# Design review: a nanobody against Lmo2182

The target was the bacterial protein Lmo2182.

Target sequence: MEVRDVNFSYNGTDAILKNVSFTIQKNKINTIVGPNGSGKSTLLEILARLLSPNSGDVLLEGKSIFEWKAKEFAQNVAIVHQSNVLPNELMVKELLYFGRLPYKNWRMTRTKEDDLAVERALMQTELTEKAEKFVDSLSGGERQRVFIATALVQDTPILLLDEPTTFLDMYFQLEILELVKRLNQEENLTIVMILHDLNQALMYSDHLIVMKNGEVVAKGEPEELLTTDLIAETYGVVADVLNDANNGKYIVPQRRKEF

Starting nanobody, numbered sequentially along the chain: QVQLQESGGGLVQAGGSLRLSCTTSGRTDEIYILSWFRQAPGEEREFVGAILWDDGNTYYADSVKGRFTISRDNAKNTFYLQMNSLKTEDTAVYYCAAGLNYGFALFTSNYAYWGQGTQVTVSS

In silico complex, binder last:
């Protein structure tokens, strides 16, 4: 997936994205980072074809994502939003079957392929024993795994995750990031996720896209890219970038940058 | 961009019927799913039903299945929610929404365009 000179504004005057260009690395974990208001979620929504750019394009396998048939695009790209609203009376299993819509015709019959996709997604997210529970009865960590399972049932080579660890305790944040890493390694998925914790980005990302003020300000390998200078210029924070012999690079914020 | 406008809300007695309309305008060639959502006071928006643009297939929440019917009139760029056998728990603001892909129909965040809503009140 290749992003070429993407510009976007909701109202035509307040630019949210400004000449954004980069390439998503296939079969890798790509992470978008940057301060709030830098355009990360808007960019992810354009990659998901939930928004159309004002100018520029996004290419999938050399073809504009806006020239793909909608069903075919939905068989190639799935998204997990930061926040989702669900009916109170929906069971986990029934919700997962809605992820098969891209594979349905006008008859909408459940197939063997649909059953296998739902079963595999339940196993991959460790939700098999929760399949007949109402989603509203689940913990926040369990609900986040359900939302990831809805995208896995869609059975796409590209998975987009909008802040998948936000609002979770540390245990559940690690659980989600370990799941994402397993999906990339075992299923060979291309992952594009938004993270705001730079240490999580260092630990779990193969490629980093750094955004500020609607622009890509840096891209590359996380350990090469995340320097004291970049953090200061991007986040306005003076930070130490340290090395641990066992854990590699990590970032310790010290104070706000003085002007 | 797509614009949506709901109409046809009002007050109706339990057991009655009401038809809501959603008129679409602008770049409607981008639409692949059209949905109705509703929001009762103090609650989150919930899915009511959807119609797929390509094949006209419809989907309904279990709470309304058999009572509500979605249809469309392509000549008028309008789609409808026919509500029969109305109950007091159907009282809500009803929204139409348009999505650019077949993503998860139940998730409000998969819909790029929303109407302003129309009130439906079902009295006993």
């Amino acid at each position: 997936m290749e992003v070429r000179d993407v510009n976007f504004s909701y109202n035509g005057t307040d630019a949210i994205l400004k000449n954004v260009s980069f390439t998503i690395q296939k079969n890798k974990i790509n992470t978008i980072v940057g301060p709030n208001g830098s355009g990360k979620s808007t960019l992810l929504e354009i990659l998901a074809r939930l928004l159309s750019p004002n100018s520029g394009d996004v290419l999938l396998e050399g073809k504009s994502i806006f020239e793909w048939k909608a069903k075919e695009f939905a068989q190639n790209v799935a998204i997990v939003h930061q926040s989702n609203v669900l009916p109170n009376e929906l069971m986990v299993k029934e919700l997962l079957y809605f992820g098969r819509l891209p594979y349905k015709n006008w008859r909408m019959t459940r197939t063997k392929e649909d059953d296998l996709a739902v079963e595999r997604a339940l196993m991959q997210t460790e939700l098999t024993e929760k399949a007949e529970k109402f989603v509203d009865s689940l913990s926040g960590g369990e609900r986040q795994r359900v939302f990831i399972a809805t995208a896995l049932v869609q059975d796409t080579p590209i998975l987009l995750l909008d802040e998948p660890t936000t609002f979770l305790d540390m245990y559940f944040q690690l659980e989600i990031l370990e799941l994402v890493k397993r999906l990339n390694q075992e299923e060979n998925l291309t992952i594009v996720m938004i993270l705001h914790d730079l240490n999580q980005a260092l630990m779990y990302s193969d490629h980093l896209i750094v955004m500020k003020n609607g622009e890509v300000v840096a891209k590359g390998e996380p350990e090469e890219l995340l320097t004291t200078d970049l953090i200061a210029e991007t986040y306005g924070v003076v930070a130490d970038v340290l090395n641990d012999a066992n854990n590699g690079k990590y970032i310790v914020p010290q104070r706000r940058k003085e002007f | 961009q797509v614009q949506l406008q709901e109409s046809g809300g009002g007050l109706v007695q339990a057991g009655g019927s009401l038809r809501l309309s959603c008129t679409t305008s602008g770049r409607t060639d981008e639409i692949y799913i059209l949905s109705w959502f509703r929001q009762a006071p103090g609650e989150e928006r919930e899915f009511v039903g959807a119609i797929l643009w390509d094949d006209g297939n419809t989907y309904y929440a279990d709470s309304v299945k058999g009572r509500f019917t979605i249809s469309r009139d392509n000549a008028k760029n309008t789609f409808y929610l026919q509500m029969n056998s109305l109950k007091t728990e159907d009282t809500a603001v009803y929204y139409c929404a348009a999505g650019l892909n077949y993503g998860f129909a139940l998730f409000t965040s998969n819909y790029a365009y929303w109407g302003q809503g129309t009130q439906v009140t079902v009295s006993s």

All structures and effects on binding were computed with a model, not measured.

## 1. L106F+F107L

The L106F+F107L variant was predicted to bind more weakly than its parent, the starting nanobody, and was dropped. In the parent's CDR3, Leu106 lay against target Phe98, and Phe107 against target Asn84, Leu86 and Phe147. The variant could not be placed reliably, so the effect of exchanging these hydrophobic shapes went unexplained.

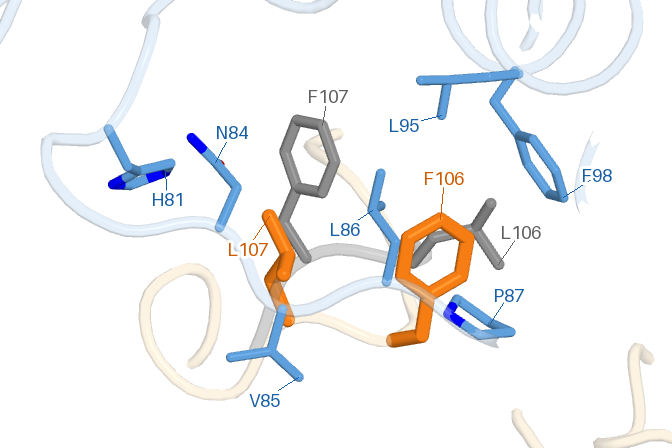
L106F+F107L is shown with old side chains in gray, new ones in orange and target residues, including Asn84, Leu86 and Phe98, in blue. Only one of the repeated predictions is pictured each time, with dashes for its possible hydrogen bonds; the text counts only contacts that most of the models share.

## 2. N110Y

N110Y left predicted binding about the same and was not kept. In CDR3, Asn110 had hydrogen-bonded to target His81, whereas tyrosine packed against target Leu50, Ile79 and His81. The added surface may have offset the loss of that bond and of binder Phe107's contact with target Asn84.

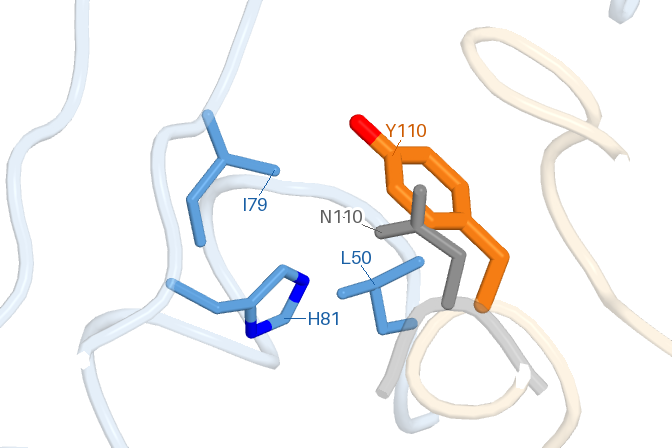
N110Y is shown beside target Leu50, Ile79 and His81.

## 3. N101F+L106I+T108I

With N101F+L106I+T108I, the modelled interaction got weaker, and the parent stayed. In its CDR3, Asn101 hydrogen-bonded to the backbone of target Ala48, Leu106 met target Phe98, and Thr108 grazed target Val85. A phenylalanine side chain cannot form that bond, a possible cost, but the new geometry was uncertain and no mutation was tested alone.

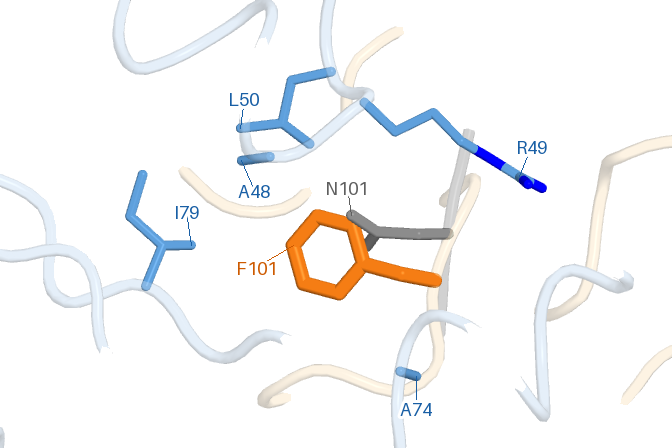
N101F is shown near target Ala48, Arg49 and Leu50.

## 4. F107L+N110V

F107L+N110V was predicted to impair binding and was discarded. It removed both the ring that met target Asn84, Leu86 and Phe147 and the amide that bonded to target His81. Smaller aliphatic groups may have replaced neither interaction, though no dependable structure emerged to confirm this.

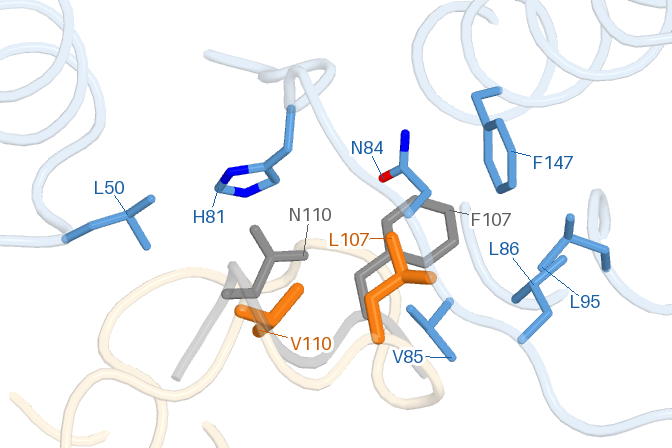
F107L+N110V is shown with target His81, Asn84, Leu86 and Phe147.

## 5. A105P

A105P was predicted to strengthen binding, and this variant became the parent. In CDR3, Ala105 had only brushed target Leu101, while proline packed against both that residue and target Phe98. Elsewhere, binder Phe107 gained contact with target Thr150, and binder Asn57 lost its hydrogen bond to the backbone of target Trp106. Proline probably filled the nonpolar surface better, and its constrained backbone may also have steadied the loop.

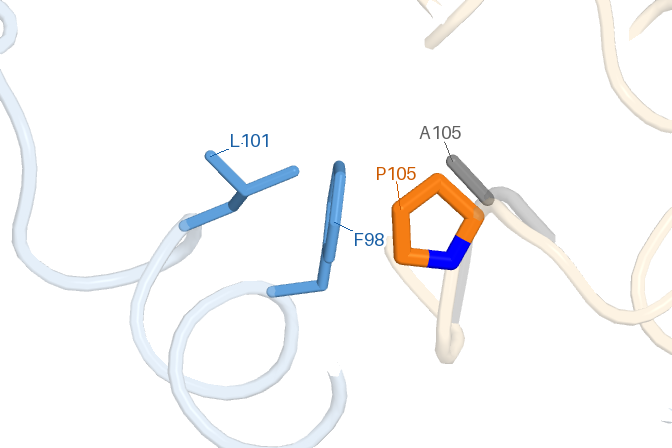
A105P is shown beside target Phe98 and Leu101.

## 6. Y102F+F107S

The Y102F+F107S variant was predicted to bind far worse and was set aside. In the parent's CDR3, Tyr102 rested on target Ala74, Leu101 and Pro102, and Phe107 on target Asn84, Phe147 and Thr150. Losing a whole ring at 107 plausibly cost more than losing a hydroxyl at 102, but the modelled complex was too uncertain to tell.

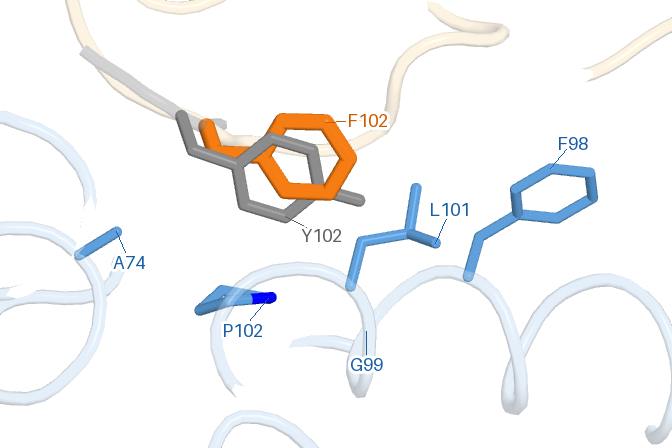
Y102F is shown with target Ala74, Leu101 and Pro102.

## 7. F104L+P105A+L106F

F104L+P105A+L106F made the modelled interaction much weaker, leaving the parent in place. All three CDR3 residues had contacted target Phe98, with Phe104 also reaching target Leu95, Gly99 and Thr150, and Leu106 target Pro87. Undoing the favorable proline while reshaping both neighbors may have disrupted this hydrophobic cluster, although the new contacts could not be established.

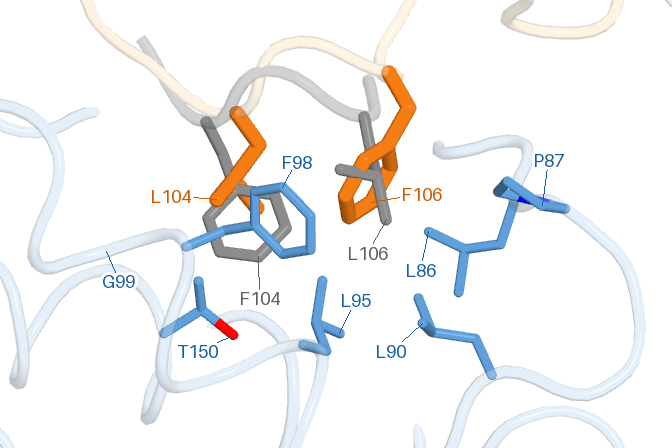
F104L and L106F are shown among target Pro87, Leu95, Phe98 and Thr150.

## 8. L106V+F107T

L106V+F107T was predicted to weaken binding greatly and was not retained. Binder Leu106 had covered target Pro87 and Phe98, and binder Phe107 target Asn84, Phe147 and Thr150. Shorter, beta-branched side chains might not span those surfaces, but there was no trustworthy arrangement to inspect.

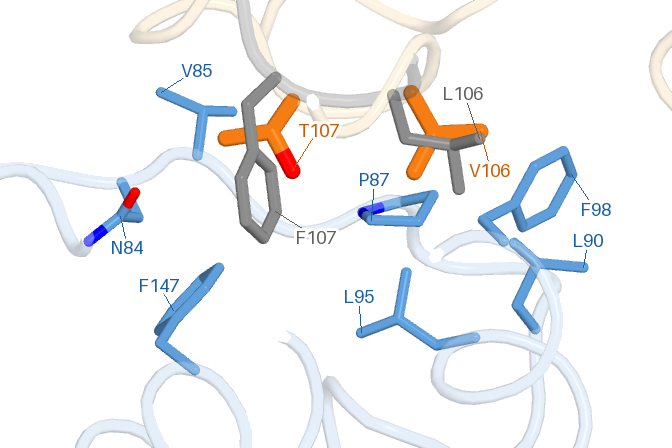
L106V+F107T is shown with target Asn84, Pro87, Phe98 and Phe147.

## 9. F104L

On its own, F104L was predicted to impair binding, so the parent was kept. Leucine still met target Phe98 and Thr150 but lost the ring's contacts with target Leu95 and Gly99. Binder Phe107 also lost its packing against target Thr150. With these neighbors, leucine apparently covered the helical surface less fully.

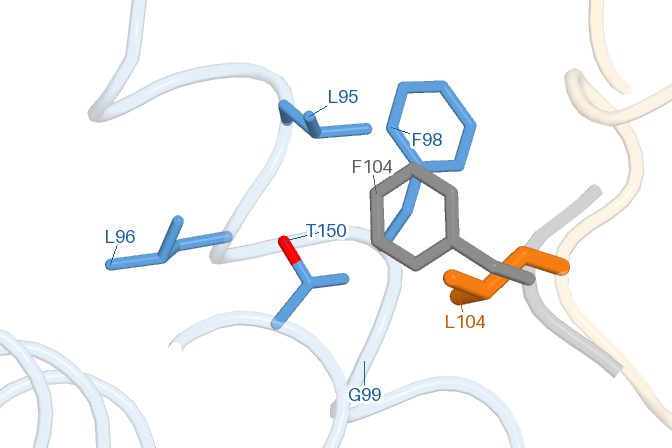
F104L is shown against target Leu95, Phe98, Gly99 and Thr150.

## 10. L100F

The modelled interaction got weaker with L100F, which was dropped. In CDR3, Leu100 had packed against target Leu50 and made a backbone hydrogen bond to target Arg49. Phenylalanine lost both interactions and only skimmed target Arg49, Leu50 and Ala70, suggesting that the rigid ring fitted poorly beside this target loop.

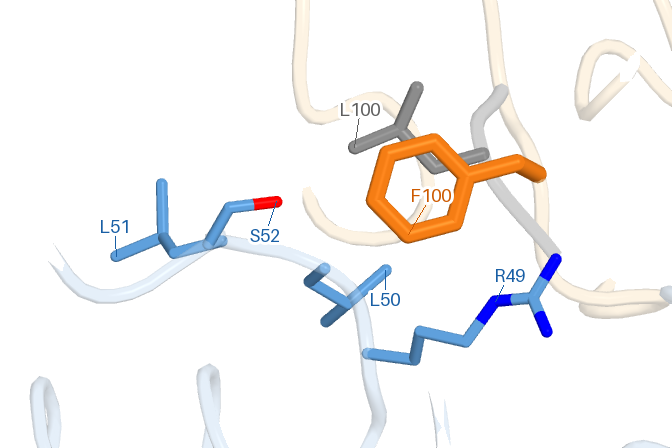
L100F is shown beside target Arg49, Leu50, Leu51 and Ser52.

## 11. E30H+D54E+F104E

E30H+D54E+F104E left predicted binding essentially unchanged and was not carried forward. In CDR1, Glu30 had grazed target Ser52, whereas histidine packed against target Phe66. CDR2 position 54 made no consistent contact in either form. Binder Glu104 kept contact with target Leu95 and Phe98, perhaps through its methylene groups, but lost Gly99 and Thr150. Binder Phe107 gained target Leu95, so gains and losses may have cancelled.

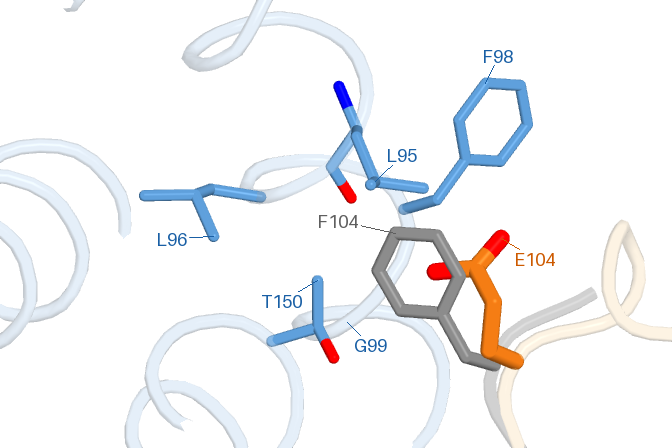
F104E is shown with target Leu95, Phe98, Gly99 and Thr150.

## 12. Y59F+Y102L

The Y59F+Y102L variant was predicted to bind more tightly and became the parent, with Pro105 retained. In CDR2, Phe59 kept tyrosine's contacts with target Leu101 and Met108 and added Phe98, while binder Leu52 gained target Leu101. Binder Leu102 lay against target Ala70 and Lys71, where tyrosine had met Ala74, Leu101 and Pro102. Removing the hydroxyl at 59 may have suited its nonpolar surroundings, but either mutation could account for the gain.

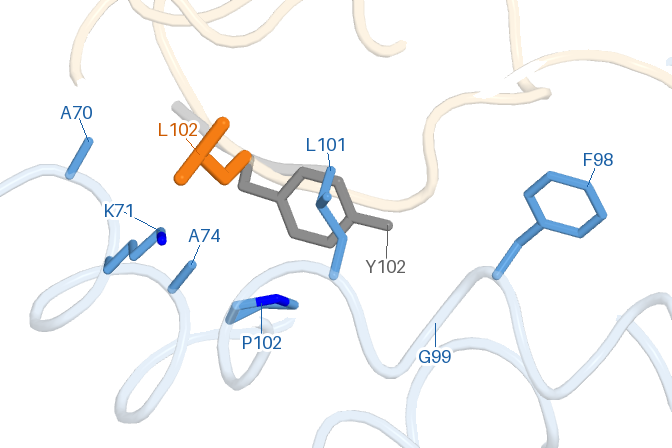
Y102L is shown among target Ala70, Lys71, Ala74, Leu101 and Pro102.

## 13. Y32G+F107P+N110V

Y32G+F107P+N110V was predicted to impair binding severely and was discarded. In CDR1, Tyr32 had packed against target Arg49 and Ala70, but glycine scarcely reached Ala70. Binder Pro107 only brushed target Asn84, giving up the phenyl ring's contacts with Leu86, Phe147 and Thr150. Binder Val110 kept target Leu50 but lost the packing and hydrogen bond with His81. Elsewhere, binder Leu100 gained packing with target Arg49, and binder Phe104 lost target Gly99. The combined losses probably outweighed that small gain.

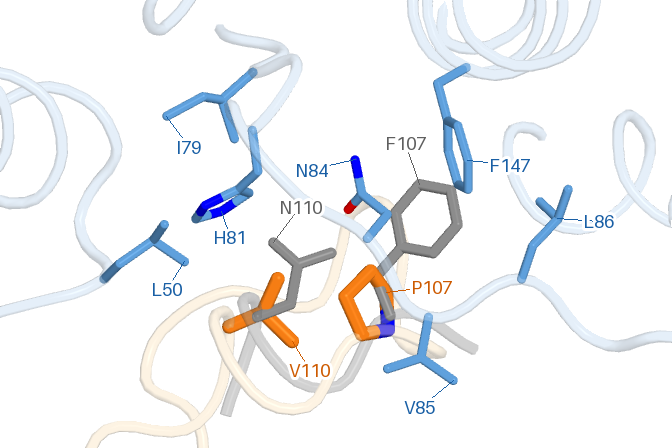
F107P and N110V are shown with target Leu50, His81, Asn84 and Phe147.

## 14. F104L+F107S+N110Y

With F104L+F107S+N110Y, the modelled interaction got stronger, and all three mutations were kept. The nanobody shifted on the target. Its Ser107 only grazed target Asn84 and Val85, but its Leu104 took over Phe107's former partners Asn84 and Phe147, keeping target Leu95 and Thr150 and leaving Phe98 and Gly99.

Binder Asn110 had contacted target Leu50 and bonded to His81. Tyrosine instead packed against target Ile79, His81 and Asn84, and hydrogen-bonded to Asn84 and the His81 backbone. In CDR1, Glu30 gained a backbone hydrogen bond to target Arg49 and packing with Phe66, and Tyr32 reached target Lys71. Binder Glu44, Phe59 and Leu100 lost contact with target Val85, Met108 and Leu51, respectively.

In earlier parents, F104L alone had been unfavorable and N110Y neutral, so the gain seemed to depend on context. The small serine may have made room for its neighbors to reposition.

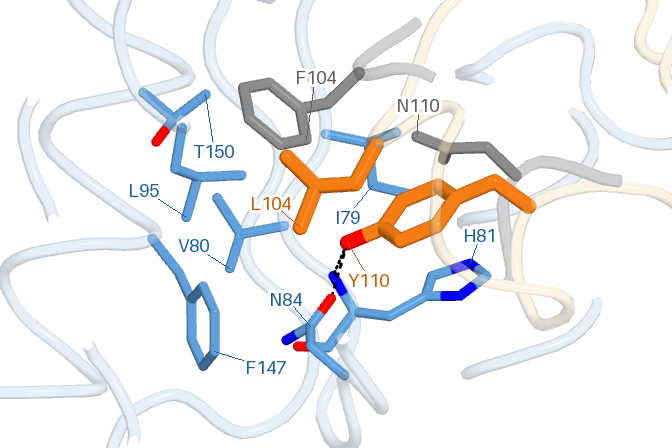
F104L and N110Y are shown with target Ile79, His81, Asn84, Leu95 and Phe147.

## The resulting design and what the predictions favor

Variant 14 was the best overall and was predicted to bind far better than the start, with a confidently modelled interface. It carried Y59F+Y102L+F104L+A105P+F107S+N110Y.

Final sequence: QVQLQESGGGLVQAGGSLRLSCTTSGRTDEIYILSWFRQAPGEEREFVGAILWDDGNTFYADSVKGRFTISRDNAKNTFYLQMNSLKTEDTAVYYCAAGLNLGLPLSTSYYAYWGQGTQVTVSS

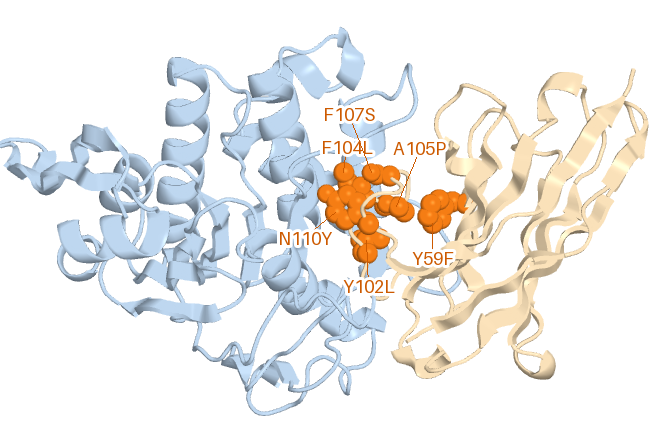
The final complex is shown with the target in pale blue, the binder in pale orange and side chains that differ from the start as orange spheres.

The predictions favored a hydrophobic CDR3 center: Leu102 against target Leu101 and Pro102, Leu104 against target Leu95, Phe147 and Thr150, and Pro105 and Leu106 against target Phe98. Binder Leu52 and Phe59 extended this patch over target Leu101.

Polar contacts surrounded it. Binder Tyr110 combined packing with hydrogen bonds at target His81 and Asn84, and binder Asp55 formed a salt bridge with target Lys71. Binder Asn57, Asn101 and Ser109 bonded to the target backbone, though their individual contributions were untested.

The predictions disfavored phenylalanine at binder position 100 and every variant that replaced Leu106, although that residue never changed alone. Nor did Phe107, whose removal accompanied weaker predicted binding except when Leu104 and Tyr110 came with it. They therefore argue against shrinking position 107 unless another side chain covers target Asn84 and Phe147.